The target is a cyclophilin-like domain-containing protein from Bacilli.

Target sequence: MSKILLTVNGETFRATLESNHAVEAFLNRLPIVIKMNEMNGNEKYYDFSEGFPTESERVDRVKSGELMLFGSNTLVLFYKNFSTAYTYTRLGALDNLSNLAKVLGRKDVSVKIEQE

Starting antibody Fv, numbered sequentially along each chain: VH: EVQLLESGGGLVQPGGSLRLSCAASGFTFSDYIMSWVRQAPGKGLEWVSSIFLDDKKAYYADSVKGRFTISRDNSKNTLYLQMNSLRAEDTAVYYCARGGRIYDPDLPAFSVWGQGTTVTVSS VL: QAVLTQPASLSASPGASASLTCTLRSGINVGYYSIYWYQQKPGSPPQYLLRYWSDSQKQQGSGVPSRFSGSKDASANAGILLISGLQSEDEADYYCMIYNRSSYVFGGGTKLTVL

All structures and binding changes here are computed predictions, not laboratory measurements.

## Trial 1

Problem: Are light-chain S34F and S102F together predicted to improve, impair or maintain binding relative to the starting reference?

Solution: They are predicted to impair it greatly. In the reference, Ser34 hydrogen-bonds to target Glu50, while Ser102 touches target Pro31 and bonds backbone to backbone with Leu30. The variant cannot be placed reliably; crowding by either ring is plausible.

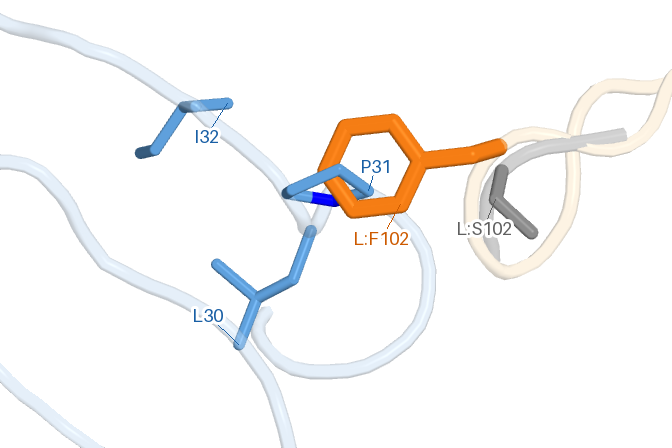
Light-chain S102F overlaid on the reference pose, with the old side chain gray, the new orange, and target Leu30, Pro31 and Ile32 blue. Here and below, any dashes link polar atoms that lie close in one sampled model; the discussion ignores those that don't recur across predictions.

## Trial 2

Problem: Is the light-chain Q57E variant predicted to hold the target as well as before?

Solution: No, it is predicted to hold far less well. Gln57, in CDR-L2, lies against target Glu50 and hydrogen-bonds to Gly51's backbone. The new pose is uncertain, but glutamate probably brings repulsion from Glu50.

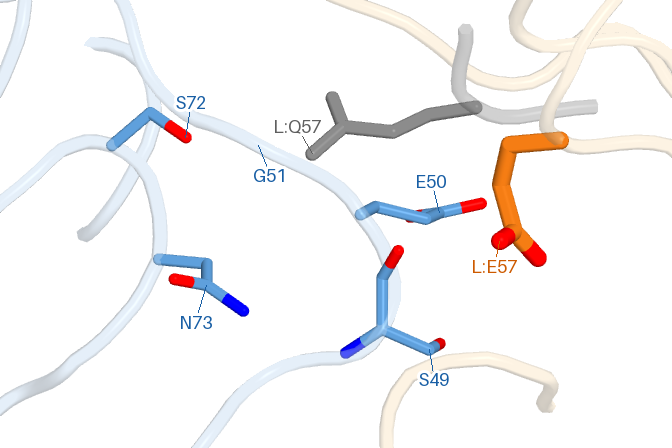
Light-chain Q57E with target Ser49, Glu50 and Gly51.

## Trial 3

Problem: True or false: the light-chain R51T variant is predicted to bind less tightly than the reference.

Solution: True, much less tightly in the model. Framework Arg51 forms a salt bridge with target Glu50. No dependable pose emerges, but short, neutral threonine presumably forfeits that attraction.

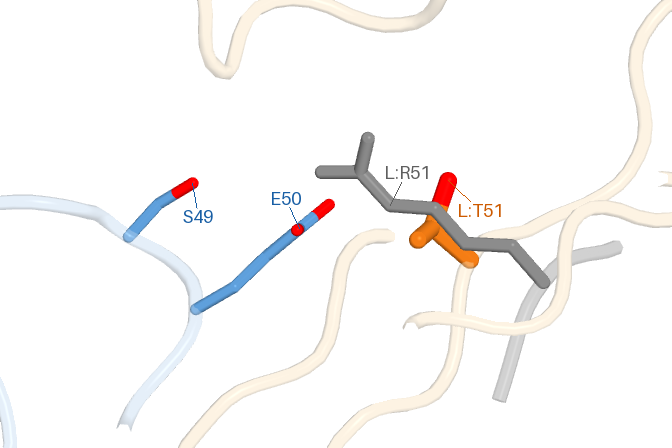
Light-chain R51T with target Ser49 and Glu50.

## Trial 4

Problem: What do light-chain R51Y and Q57H do to the interaction?

Solution: They greatly loosen the predicted interaction. Both original residues contact target Glu50, and the variant's placement is unclear. Losing the salt bridge could suffice, though histidine's share is unknown.

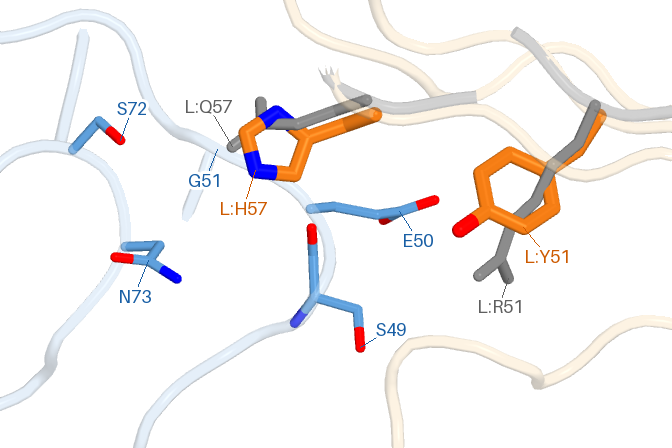
Light-chain R51Y and Q57H with target Ser49, Glu50 and Gly51.

## Trial 5

Problem: If we introduce light-chain S102Y, should we expect improvement?

Solution: No, expect a steep decline. Ser102, in CDR-L3, sits close enough to bond with target Leu30's backbone. The new contacts are uncertain, but a bulky ring may prevent that approach, consistent with the phenylalanine variant.

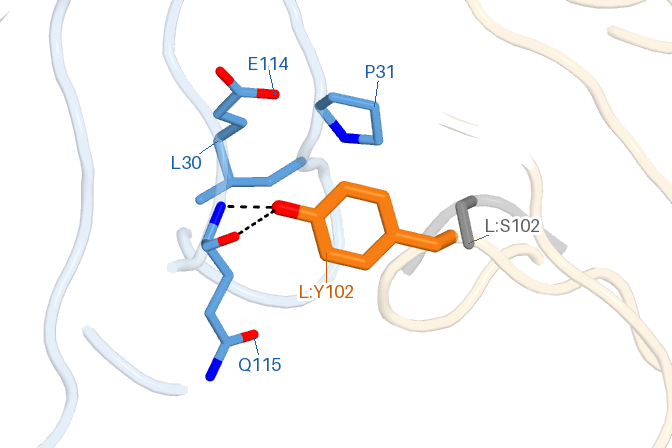
Light-chain S102Y with target Leu30, Pro31, Glu114 and Gln115.

## Trial 6

Problem: Do heavy-chain Y103D and light-chain N100R raise, lower or preserve predicted binding?

Solution: They lower predicted binding sharply. Tyr103, in CDR-H3, rests on target Val33 and Lys35, whereas the binder's Asn100 only grazes target Asn28. Aspartate may cover that strand poorly, but the replacements are not separated and no trustworthy pose results.

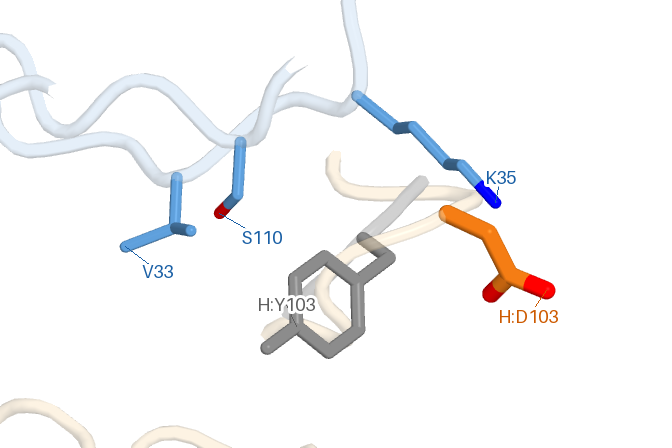
Heavy-chain Y103D with target Val33, Lys35 and Ser110.

## Trial 7

Problem: Is heavy-chain K57M expected to improve, impair or maintain binding?

Solution: It greatly improves predicted binding. Lys57, in CDR-H2, makes no lasting contact, but methionine settles against target Pro31, Ile32, Val33 and Lys112. A flexible, uncharged side chain probably suits this largely hydrophobic patch and avoids repelling Lys112. This variant becomes the reference.

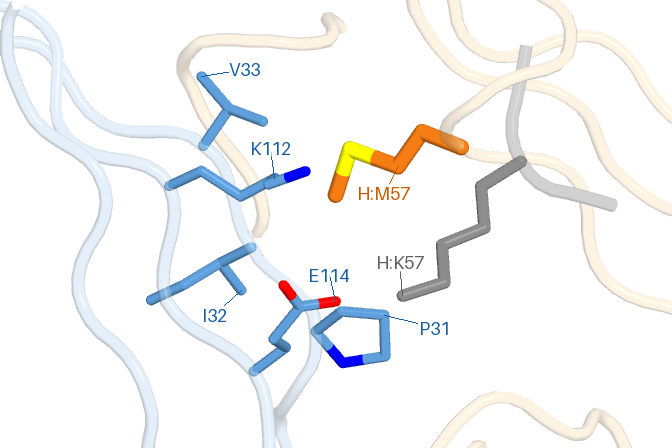
Heavy-chain K57M with target Pro31, Ile32, Val33 and Lys112.

## Trial 8

Problem: With heavy-chain M57F and light-chain R101K, does the modelled binder hold on as well as before?

Solution: No, its predicted hold is much weaker. Phenylalanine keeps methionine's partners except target Ile32. Lysine retains the backbone bond with target Asn28, but loses arginine's other hydrogen bond there and its salt bridge to Glu24. Light-chain Tyr32 also loses its bond to Asn28. Either replacement could be responsible.

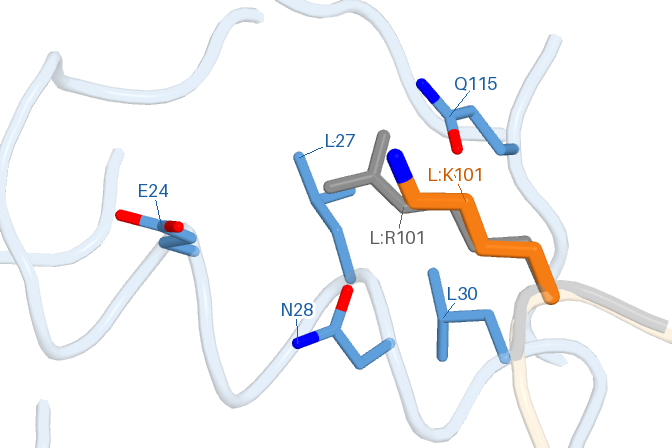
Light-chain R101K with target Glu24, Leu27 and Asn28.

## Trial 9

Problem: True or false: with heavy-chain D104E and P108R, predicted binding is weaker than the reference's.

Solution: False; predicted binding is tighter. Unlike proline, Arg108 reaches the target, hydrogen-bonding to the backbone of Arg29 and Pro31. Glu104 gives up aspartate's faint contact with target Tyr46. Heavy-chain Asp106 gains a bond to target Glu50's backbone, while light-chain Tyr32 and Trp53 lose hydrogen bonds. Arginine plausibly drives the gain, though it is not isolated here. Both replacements enter the reference.

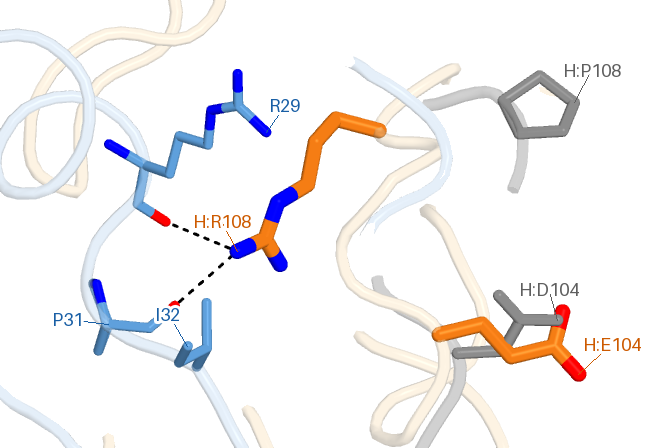
Heavy-chain P108R and D104E, the old binder overlaid on the new pose, with target Arg29, Pro31 and Ile32.

## Trial 10

Problem: What do heavy-chain I102F and light-chain R101E do to the interaction?

Solution: They loosen it severely in the model. Isoleucine sits against target Val33, which phenylalanine merely brushes. Glutamate keeps only the backbone bond with target Asn28 and may repel Glu24, arginine's former partner. Both changes may contribute.

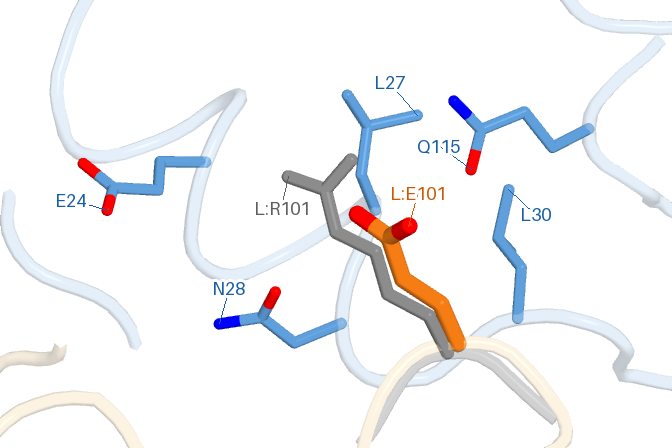
Light-chain R101E with target Glu24, Leu27 and Asn28.

## Trial 11

Problem: If we introduce heavy-chain D106T, should we expect improvement?

Solution: No, expect a decline. Asp106 contacts target Phe48 and hydrogen-bonds to Ser49 and the Ser49–Glu50 backbone. Threonine simply leans on Glu50. Aspartate's bonds apparently outweigh the cost of neighboring negative charges.

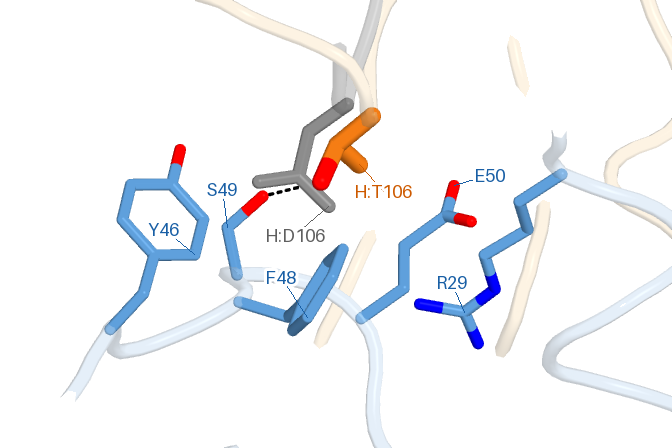
Heavy-chain D106T with target Phe48, Ser49 and Glu50.

## Trial 12

Problem: Do light-chain Q57V and N100R raise, lower or preserve predicted binding?

Solution: They raise predicted binding. Arg100 packs against target Asn28, which asparagine hardly reaches. Gln57 now rests on target Ser49, while valine only skims Ser49 and Glu50. The fuller Asn28 contact may explain the gain, but neither replacement is tested alone. Both enter the reference, and Y103D becomes the likelier cause of Trial 6's decline.

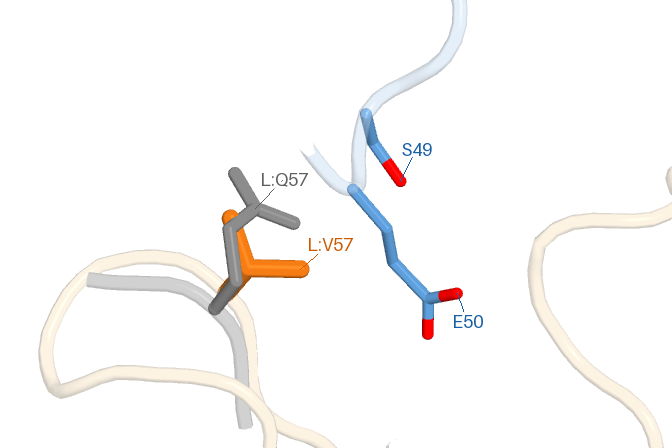
Light-chain Q57V with target Ser49 and Glu50.

## Trial 13

Problem: Is heavy-chain Y103R predicted to improve, impair or maintain binding?

Solution: It is predicted to maintain binding. Tyrosine covers target Val33, Ile34 and Lys35; arginine keeps Val33 and hydrogen-bonds to Ser110. That bond may offset both the reduced packing and heavy-chain Tyr59's lost bond to target Glu114. The reference keeps tyrosine.

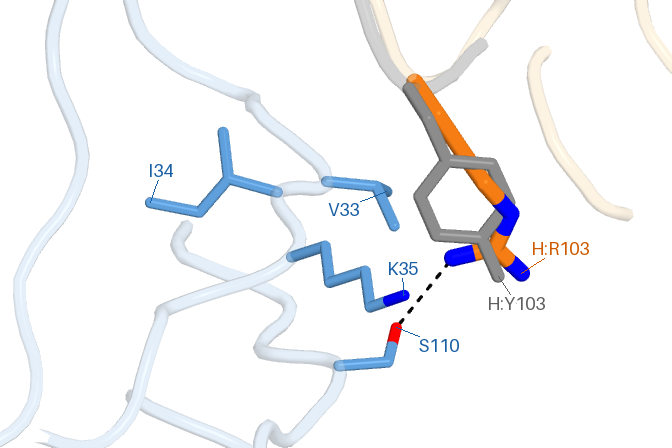
Heavy-chain Y103R with target Val33, Ile34, Lys35 and Ser110.

## Trial 14

Problem: Is the light-chain Y33N variant expected to hold the target as well as before?

Solution: Yes, about as well in the model. Tyr33, in CDR-L1, hydrogen-bonds to target Asn28, while asparagine makes no persistent contact. The bond seems dispensable, perhaps because light-chain Arg100 and Arg101 also engage Asn28. The reference is unchanged.

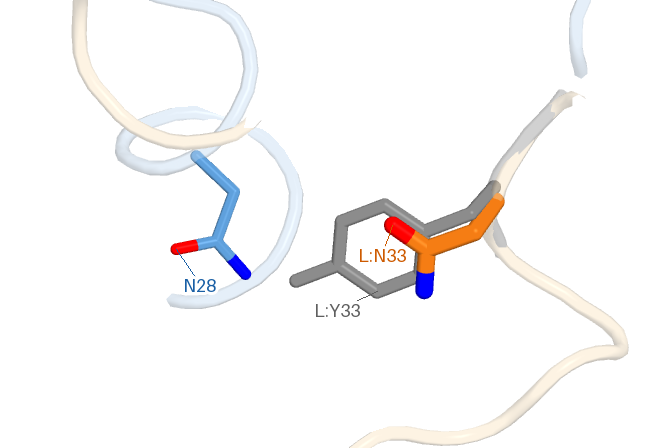
Light-chain Y33N with target Asn28.

## Trial 15

Problem: True or false: the heavy-chain R108Y variant is predicted to bind less tightly than the reference.

Solution: True, predicted binding is far weaker. Tyrosine trades arginine's bonds to the backbone of target Arg29 and Pro31 for glancing contacts, and light-chain Tyr32, Arg100 and Arg101 lose packing too. This suggests that arginine's hydrogen-bond donors help seat the whole interface.

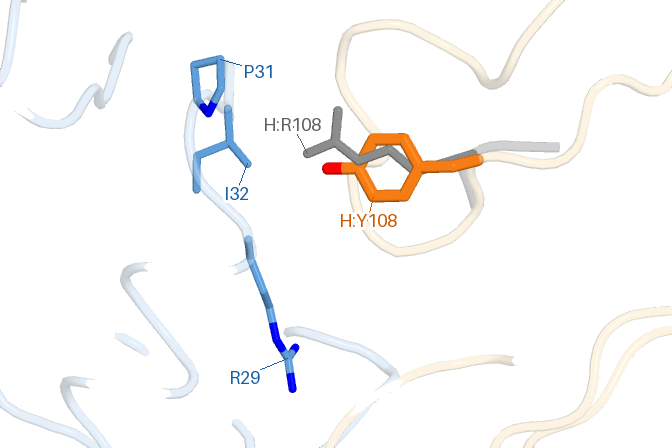
Heavy-chain R108Y with target Arg29, Pro31 and Ile32.

## Trial 16

Problem: What do light-chain R51Y and W53P do to the interaction?

Solution: They loosen the computed interaction greatly. Tyr51 loses the salt bridge to target Glu50 and finds no stable substitute. Pro53 touches target Glu50 but, unlike tryptophan, misses Gly51. The lost charge pairing fits the other Arg51 replacements, though proline may also distort CDR-L2.

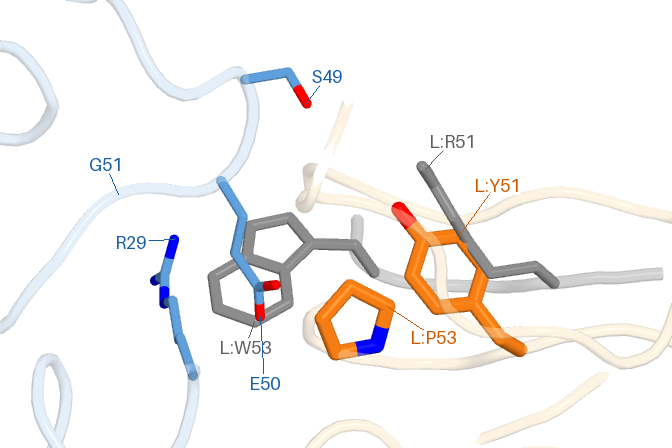
Light-chain R51Y and W53P with target Ser49, Glu50 and Gly51.

## What the predictions favor

The best design carries heavy-chain K57M, D104E and P108R with light-chain Q57V and N100R. Its interface is confidently modelled, and its predicted binding far exceeds the start's.

Final sequence: VH: EVQLLESGGGLVQPGGSLRLSCAASGFTFSDYIMSWVRQAPGKGLEWVSSIFLDDKMAYYADSVKGRFTISRDNSKNTLYLQMNSLRAEDTAVYYCARGGRIYEPDLRAFSVWGQGTTVTVSS VL: QAVLTQPASLSASPGASASLTCTLRSGINVGYYSIYWYQQKPGSPPQYLLRYWSDSVKQQGSGVPSRFSGSKDASANAGILLISGLQSEDEADYYCMIYRRSSYVFGGGTKLTVL

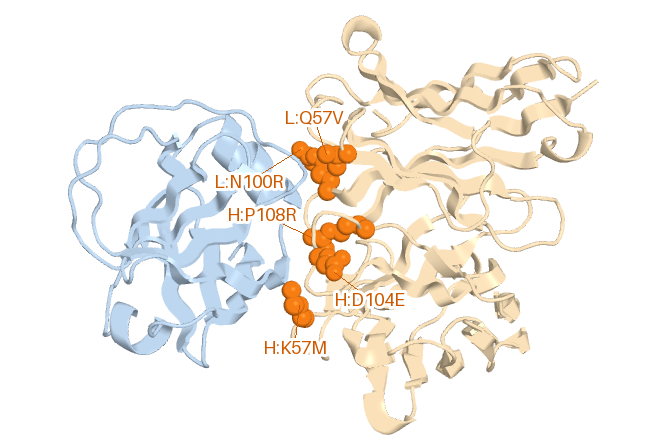
The final complex, target pale blue and binder pale orange, with side chains that differ from the start as orange spheres.

On the heavy chain, the predictions favor flexible, hydrophobic methionine at 57 against target Pro31 and Val33, arginine at 108 to bond with the target's backbone, and aspartate at 106 for the target's Ser49 loop. Position 103 accepts tyrosine or arginine, both long enough to cover target Val33.

On the light chain, they favor arginine at 51 to pair with target Glu50, and small serine at 102 beside target Leu30. Arginines at 100 and 101 around target Asn28 also look useful, though only paired replacements support them. Light-chain Tyr33 appears replaceable.

The predictions disfavor negative charge at light-chain 57, aromatic rings at light-chain 102 or heavy-chain 108, and removal of light-chain Arg51. Less certainly, they disfavor acidic residues at light-chain 101 and heavy-chain 103.